Side-chain replacements in an antibody Fv modelled against an HPt domain protein

The target is an HPt domain-containing protein from Paracoccaceae, and the sequence used may be one domain of the protein. The site spans several helices, a loop near the N-terminus and a loop between helices, and it mixes exposed aromatic side chains with charged ones.

Target sequence: MGNPREAPVIDRERLQELRHEIGEEDFAEVVTMFLDEMRASLQDLRNTPAMAGQDALHGLRGSALNLGFTDFADACTKAEHRAAAGQPVDVVYLDWLFSESVSSVRTDLPATVA

Starting Fv: VH: EVQLQESGPSLVKPSQTLSLTCSVTGDSVTNDLWSWIRKFPGNKLEYMGYISPEGFIYYHPSLKSRISITRDTSKNQHYLQLSSVTTEDTATYYCANLNFDYWGEGTLVTVSA VL: DIVLTQSPATLSVTPGDSVSLSCRASQSVDDKLHWYQQKSHESPRLLIKYASTRESGIPSRFSGSGSGTDFTLSINSVETEDFGMYFCQQLEQSPLTFGGGTKLEIK

Here is the predicted structure of the unmutated complex.
């Protein structure tokens, strides 16, 4: 019996790598840009659940990987596969998992990042 | 169509462990977040916890020392165990999948000596 | 924990009346707020997701509005099948929490 995981998997090394690459002064702005892009893509998915989700899901996966949101990126990959097979995409779950991923790294992010 | 059904004993004695099973059937089920919710006498709803498709869990802080949520994906079942129950744990227990508005019918569990 | 406060606790109306039910969050939940209806001896039924998006199959007399901390469920011209309990639920952060409910009953 293994111990249960209490949070989504985050690649914290990747997040710190991003911080070092961008520099402390720009880190908050760049993270905000990724999060806003992901929020916009999730909003788009709410409006196109049955037909044309693959591009949005692909973009979400890319942004997630830049922030180290590993579980979220994996969920986007599975959703992209489902959309390609004509199956419904669970946007409520993706939106919730996004919120949980942000929450799990809140202390790693500057306070100005929403 | 997706259907959820709770099963388990309807009467549990104080200090024992309450064990419930949620069985999921249907062709359109995605393996999403699986939740346990309970409704107390007086119509108060409490979100007890969940297990995600990735296998991570959340437990309500007031229950964390007593609750276990697990699953068997090969059987399309997930399980609730709540240890050291008292009469305050008497409630109707539901399992639910949040993304498609699927709720089980609920099962009343009474904790009484 | 994010506390959701629903008011009024009970709302007595005559069929045909229009009503508004309030849900207030202790901190912002953006638009991650859902509304459920639960009639006696039934499981909850999703009415509105993301504060304002009506779930498929829900009559147009139901509508939701709000964002942040203040949310409203409106029922235009209440019908007899609408009586029962109404709950709000937030999905902004764990633990997922429900409001205490508003009972809509016949006057």
């Amino acid at each position: 019996m293994g111990n249960p995981r209490e949070a989504p998997v985050i690649d914290r090394e990747r997040l710190q790598e991003l911080r070092h690459e961008i520099g402390e002064e720009d880190f908050a702005e760049v993270v905000t840009m990724f999060l806003d892009e992901m929020r916009a893509s999730l909003q788009d998915l709410r409006n196109t659940p049955a037909m044309a989700g693959q591009d949005a899901l692909h973009g979400l996966r890319g942004s997630a990987l830049n922030l180290g949101f590993t579980d979220f990126a994996d969920a986007c990959t599975k959703a992209e596969h489902r959309a390609a097979a004509g199956q419904p995409v669970d946007v409520v779950y993706l939106d919730w998992l996004f919120s949980e991923s942000v929450s799990s790294v809140r202390t790693d992010l500057p306070a100005t990042v929403a | 169509e997706v259907q959820l059904q709770e099963s388990g004993p309807s009467l549990v004695k104080p200090s024992q462990t309450l064990s419930l099973t949620c069985s999921v059937t249907g062709d359109s089920v995605t393996n999403d977040l699986w939740s346990w919710i309970r409704k107390f006498p007086g119509n108060k709803l409490e979100y007890m916890g969940y297990i995600s498709p990735e296998g991570f869990i959340y437990y309500h802080p007031s229950l964390k020392s007593r609750i276990s949520i697990t699953r068997d994906t090969s059987k399309n079942q997930h399980y609730l165990q709540l240890s050291s129950v008292t009469t305050e744990d008497t409630a109707t227990y539901y399992c639910a999948n949040l993304n498609f508005d699927y709720w089980g019918e609920g099962t009343l569990v009474t904790v009484s000596a | 924990d994010i506390v959701l406060t629903q008011s009024p606790a009970t709302l007595s109306v005559t069929p045909g009346d229009s009503v508004s039910l309030s849900c207030r969050a202790s901190q912002s939940v953006d638009d991650k707020l859902h509304w459920y209806q639960q009639k006696s001896h039934e499981s909850p039924r999703l009415l509105i997701k993301y504060a304002s998006t009506r779930e498929s199959g829900i009559p147009s007399r139901f509508s939701g509005s709000g964002s942040g901390t203040d949310f409203t469920l409106s029922i235009n011209s209440v019908e007899t099948e609408d009586f029962g309990m109404y709950f709000c639920q937030q999905l902004e952060q764990s633990p997922l929490t429900f409001g205490g409910g508003t009972k809509l009953e016949i006057k």

All structures and changes in binding come from computation, not from measurement. Heavy- and light-chain residues carry the prefixes H: and L:, and target residues carry none. Numbering runs sequentially along each chain and follows no antibody scheme.

In the starting model, CDR-H1 and CDR-H2 rest against Y93 and W96, and CDR-H2 also reaches the N-terminal segment from P4 to P8. CDR-H3 meets D90 and V92, while the light chain contacts R46, V92, D95 and E100. Each mutant is made from the running best, initially this design, and compared with it.

Mutant 1. With H:F100->L in CDR-H3 and L:S94->H in CDR-L3, the modelled interface improves. The phenylalanine only grazes D90, whereas leucine packs against it. Histidine gives up the serine's hydrogen bond to E100 and rests on W96, whose broad indole suits a ring partner. L:L96 also gains contact with W96 as H:F56 loses it, and L:K32 no longer lies close to the similarly charged R46. The gain cannot be assigned to either replacement alone. Both are carried forward in the new running best.

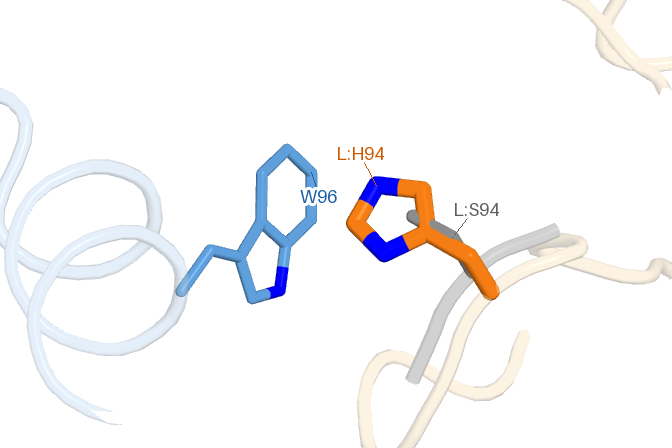
L:S94->H beside W96, with the old binder laid onto the new pose, the old side chain gray, the new one orange and target residues blue. Only one of the repeated predictions is pictured each time, with dashes for its possible hydrogen bonds; the description keeps to bonds found in a majority of the models.

Mutant 2. H:S52->F in CDR-H2 makes predicted affinity fall steeply. Serine lightly touches Y93, while phenylalanine packs against Y93, W96 and L97. An aromatic ring seems a natural match for this hydrophobic patch, so the added contacts do not explain the loss. One possibility is that the position has too little room for a larger side chain.

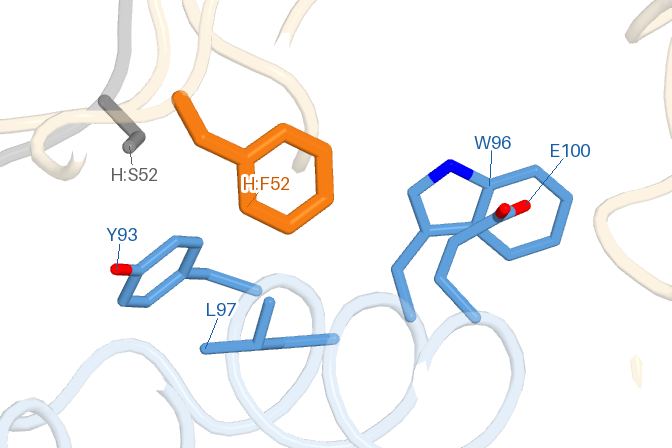
H:S52->F with Y93, W96, L97 and E100.

Mutant 3. After H:I57->L in CDR-H2, the modelled interaction gets weaker. Both isomers pack on P4 and form a backbone-to-backbone hydrogen bond with R5, so the contacts offer no explanation. Isoleucine branches closer to the main chain and may better support the local backbone shape.

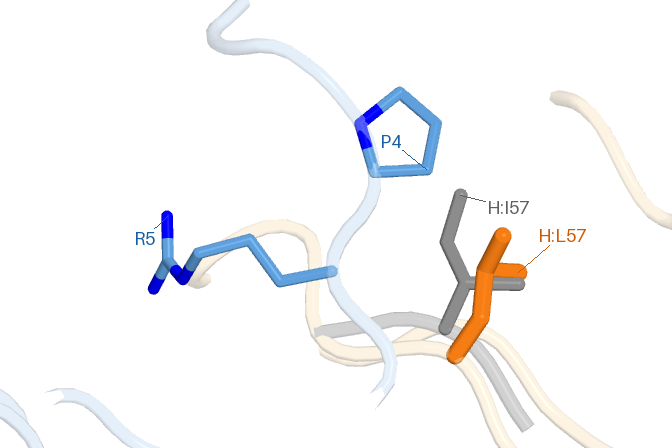
H:I57->L next to P4 and R5.

Mutant 4. H:L100->I in CDR-H3 reduces predicted binding. Leucine packs on D90, but isoleucine packs on P88 instead, and H:E54 gains packing against Y93. Since the isomers are alike in size and hydrophobicity, shape probably matters here, with leucine's more distant branch fitting the target loop better.

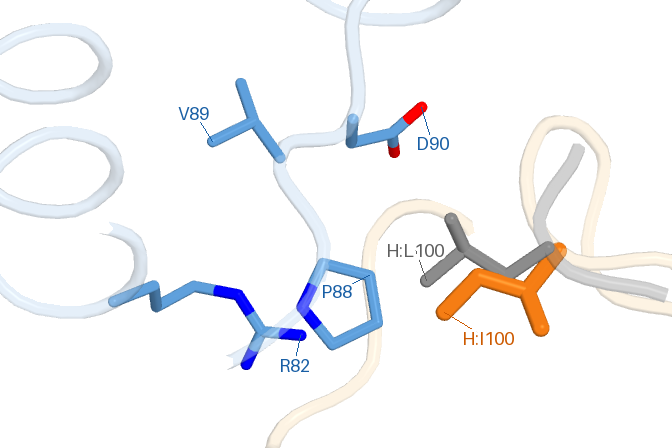
H:L100->I with R82, P88, V89 and D90.

Mutant 5. When H:G55->A in CDR-H2 is combined with L:Y50->R in CDR-L2, the modelled interface deteriorates sharply. Position H:55 makes only marginal contact with R5 in either form. The tyrosine packs on R46 and V92, whereas arginine loses V92 and brings a positive charge up against R46. The binder also shifts on the target. Repulsion is a plausible cause, although alanine may also restrict a turn that needs the flexibility of glycine.

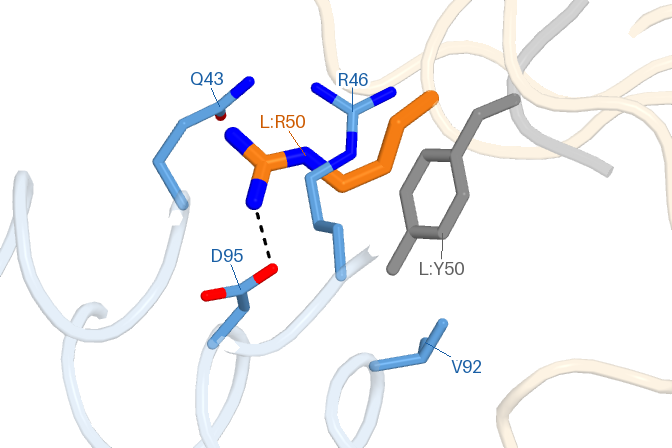
L:Y50->R with Q43, R46, V92 and D95.

Mutant 6. H:I57->G in CDR-H2 and H:L100->K in CDR-H3 together bring a large fall in predicted affinity. The complex cannot be placed with confidence, so the new contacts are unknown. Glycine removes the side chain that packs on P4 and may loosen the backbone bonded to R5. Lysine could in principle pair with D90, but it displaces the leucine that packs there. Either replacement could be responsible.

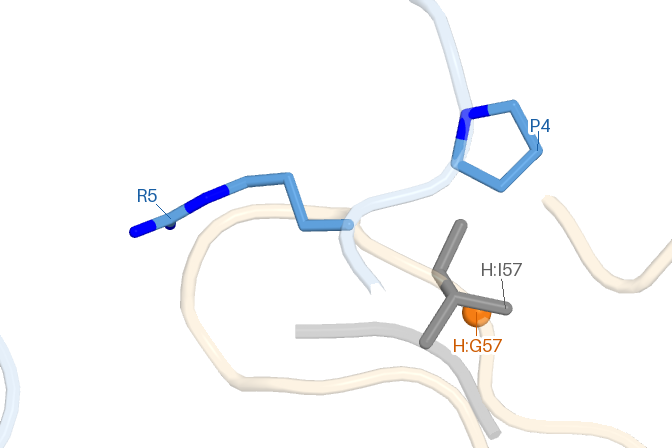
H:I57->G near P4 and R5, with the mutant laid onto the earlier design's pose.

Mutant 7. Predicted binding is reduced by H:L33->V in CDR-H1 together with H:I57->N in CDR-H2. The shorter valine keeps leucine's contact with Y93 but no longer reaches W96. Asparagine retains the backbone hydrogen bond to R5 and loses the packing on P4. Each replacement gives up a nonpolar contact, which may account for their joint effect.

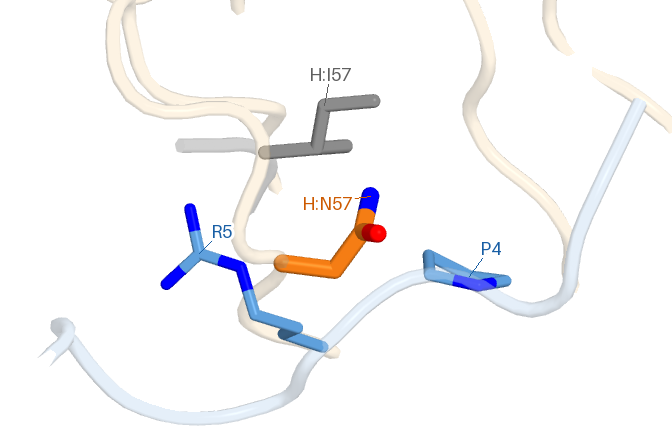
H:I57->N beside P4 and R5.

Mutant 8. With H:D32->S in CDR-H1, the modelled interaction gets stronger. Aspartate makes only slight contact with D90, another acid, whereas the neutral serine hydrogen-bonds to R82. H:E54 gains packing on Y93, and H:L100 on P88. Meanwhile H:Y50 loses its packing on W96, H:F56 its packing on E6, and H:I57 its backbone bond to R5. The new bond and the removal of a negative charge near D90 probably outweigh these losses. This mutant becomes the running best.

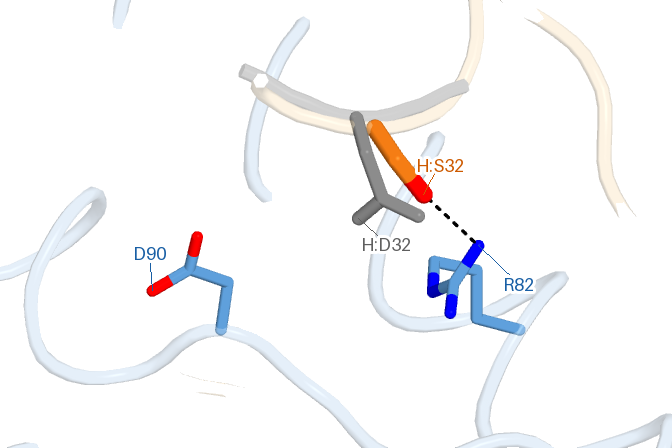
H:D32->S with R82 and D90.

Mutant 9. On introducing H:N97->I in CDR-H3 and L:T53->N in CDR-L2, predicted affinity falls. H:N97 just brushes D90, and isoleucine makes no consistent target contact. In the light chain, threonine's hydrogen bond to N47 gives way to faint contacts with R46 and N47. H:Y50 regains W96, but H:S32 loses its bond to R82. The lost hydrogen bonds are a likely cause, though the two replacements cannot be separated.

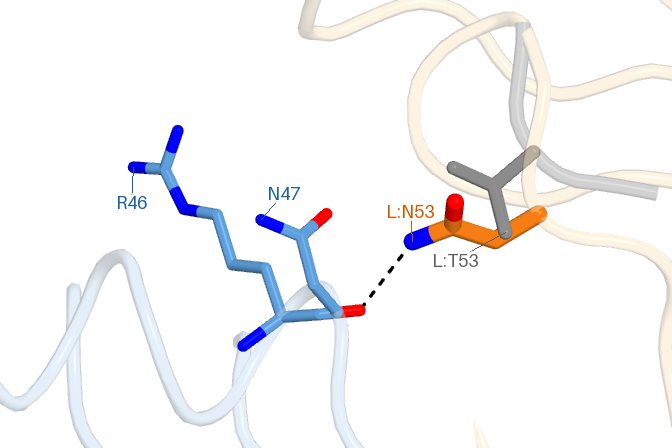
L:T53->N near R46 and N47.

Mutant 10. H:L100->F in CDR-H3, paired with L:H94->A in CDR-L3, makes the modelled interaction much weaker. Phenylalanine still packs on P88 and D90, and alanine still touches W96. H:S32 loses its bond to R82, while contacts form between H:Y50 and W96, H:I57 and R5, and framework residue H:K64 and E6. These changes do not readily explain so large a loss. Alanine offers W96 far less surface than histidine does, and phenylalanine may fit the target loop less well than leucine.

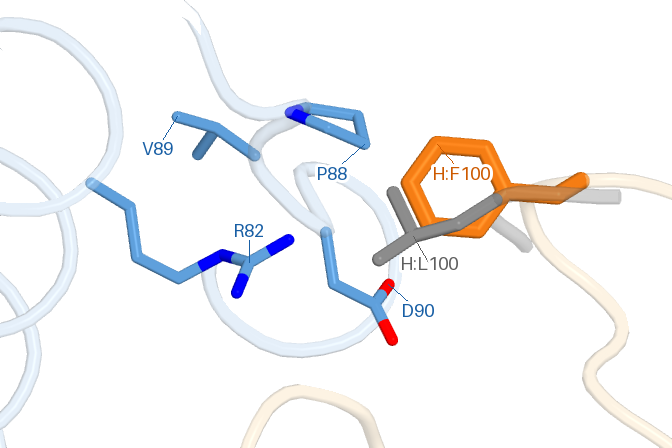
H:L100->F with R82, P88, V89 and D90.

Mutant 11. H:E54->D in CDR-H2 greatly reduces predicted binding. Glutamate forms a salt bridge with K78, a hydrogen bond to Y93 and a backbone hydrogen bond to R5, and it packs on A75 and Y93, despite lying near the acidic D74. Aspartate keeps the polar contacts and the nearby like charge but loses the packing. H:D27 and H:S32 also release R82, and H:L100 leaves D90, although H:Y50 regains W96 and H:I57 its bond to R5. Charge alone appears insufficient: the extra methylene of glutamate may let it reach its partners without pulling other contacts out of place.

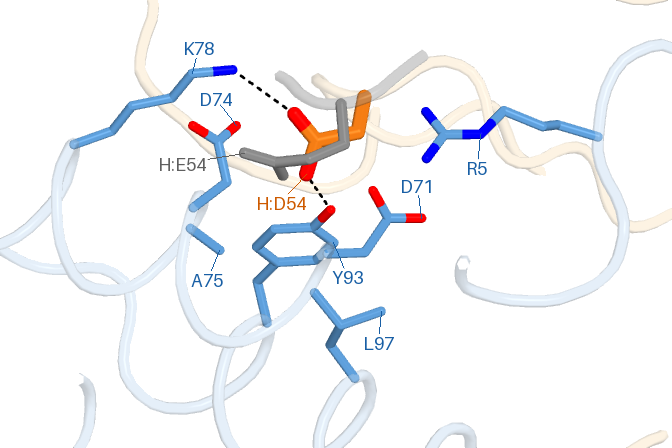
H:E54->D with nearby residues including D74, A75, K78 and Y93.

Mutant 12. With H:E54->F in CDR-H2 and L:H94->S in CDR-L3, the modelled interface deteriorates severely. No reliable binding arrangement emerges. Phenylalanine cannot reproduce glutamate's salt bridge to K78 or its hydrogen bond to Y93, and serine lacks the ring that packs on W96. Both losses may contribute.

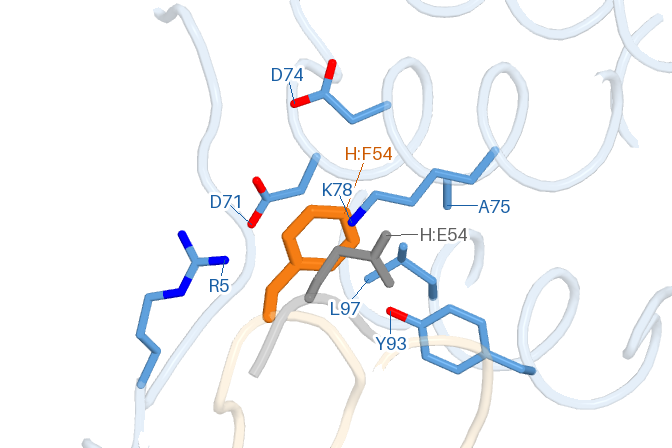
H:E54->F amid target residues including D71, A75, K78 and Y93.

Mutant 13. Predicted affinity falls a long way with H:E54->R in CDR-H2 and H:N97->L in CDR-H3. Arginine abandons glutamate's partners, including K78 and Y93, and forms a salt bridge with D71. Leucine loses asparagine's slight contact with D90. The binder moves, so that H:N31 meets A75 and Y93, H:S32 bonds to D90 instead of R82, and H:S52 loses its hydrogen bond and packing with Y93. The new salt bridge apparently cannot make up for the disrupted network, although H:L97 may share the responsibility.

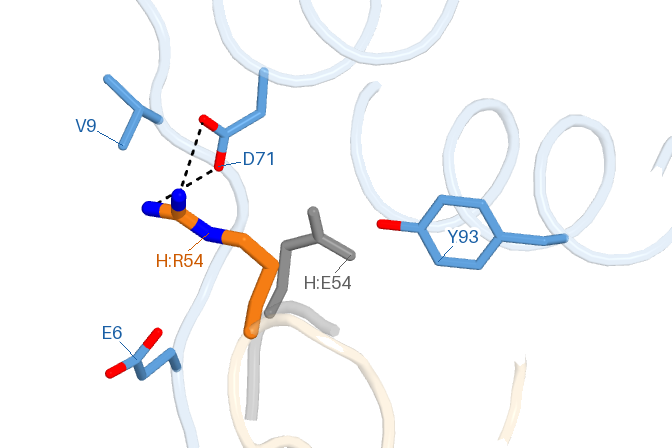
H:E54->R with E6, V9, D71 and Y93, the old binder laid onto the new pose.

Mutant 14. The CDR-H2 pair H:E54->K and H:I57->T leaves predicted binding much reduced. The binder's position is too uncertain for contacts to be assigned. Lysine puts a positive charge where glutamate pairs with K78, and threonine keeps isoleucine's branching but offers P4 less nonpolar surface. Charge reversal is a plausible cause, but it is not tested alone.

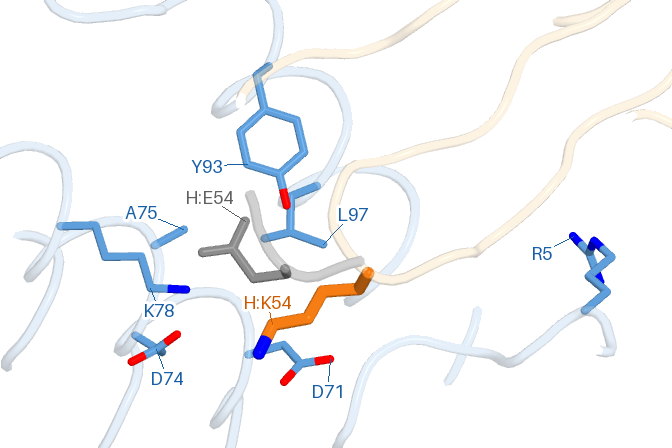
H:E54->K among target residues including D71, D74, K78 and Y93.

Mutant 15. With H:Y50->L and H:F56->M, both in CDR-H2, the modelled interaction gets far weaker. Leucine packs on W96, which the tyrosine scarcely touches. Methionine keeps phenylalanine's contacts with R5, A7, P8 and L97 and adds W96 and E100. H:I57 bonds to R5 again, and H:K64 pairs with E6. However, the hydrogen bonds from H:S32 to R82 and from H:S52 to Y93 disappear, as does the packing of H:E54 on A75. The aromatic rings may hold the loop in a position that supports these contacts.

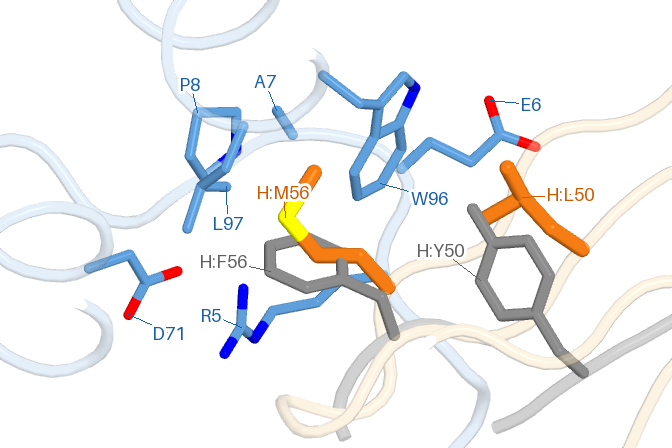
H:F56->M and H:Y50->L with target residues including R5, A7, P8, W96 and L97.

Mutant 16. H:S52->N in CDR-H2 causes a large fall in predicted affinity. Serine both packs on and hydrogen-bonds to Y93 in the running best, whereas the asparagine mutant yields no trustworthy model of the complex. Since a larger polar residue fares poorly, as does the large nonpolar one in mutant 2, the position probably needs a small side chain.

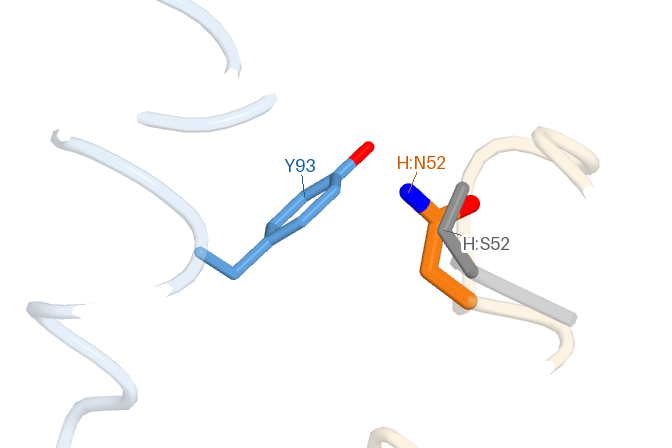
H:S52->N beside Y93, with the mutant laid onto the earlier design's pose.

The best design overall is mutant 8, which carries H:D32->S, H:F100->L and L:S94->H. Its predicted binding is greatly improved over the starting design, and confidence in its modelled interface is moderate.

Final Fv: VH: EVQLQESGPSLVKPSQTLSLTCSVTGDSVTNSLWSWIRKFPGNKLEYMGYISPEGFIYYHPSLKSRISITRDTSKNQHYLQLSSVTTEDTATYYCANLNLDYWGEGTLVTVSA VL: DIVLTQSPATLSVTPGDSVSLSCRASQSVDDKLHWYQQKSHESPRLLIKYASTRESGIPSRFSGSGSGTDFTLSINSVETEDFGMYFCQQLEQHPLTFGGGTKLEIK

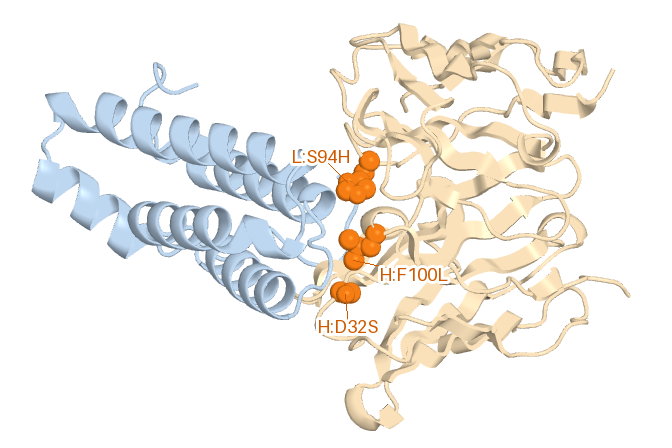
The whole final complex, with the target pale blue, the binder pale orange and the side chains that differ from the start as orange spheres.

Against this target, the predictions favor a closely fitted CDR-H2 around Y93. That means a small serine at H:52 and a glutamate at H:54, long enough to pack on A75 and Y93 while pairing with K78. Isoleucine is preferred at H:57 against P4. At the neighbouring loop, the predictions favor a neutral hydrogen-bonding residue at H:32, facing R82, and leucine at H:100, against P88 and D90.

Other preferences are less certain because they rest on paired replacements: histidine at L:94 on W96, tyrosine at L:50 on R46 and V92, threonine at L:53 bonded to N47, leucine at H:33 on Y93, and aromatic rings at H:50 and H:56. The salt bridges from H:D27 to R82 and from L:D31 to R46, and the hydrogen bond from H:N99 to D90, also support the model but are untested.

The predictions disfavor enlarging H:52, shortening H:54 or removing its negative charge, placing an acid at H:32 near D90, and facing R46 with another positive charge. Added contacts are no guarantee of better predicted binding, particularly when they come at the expense of the hydrogen bonds to R82 and Y93.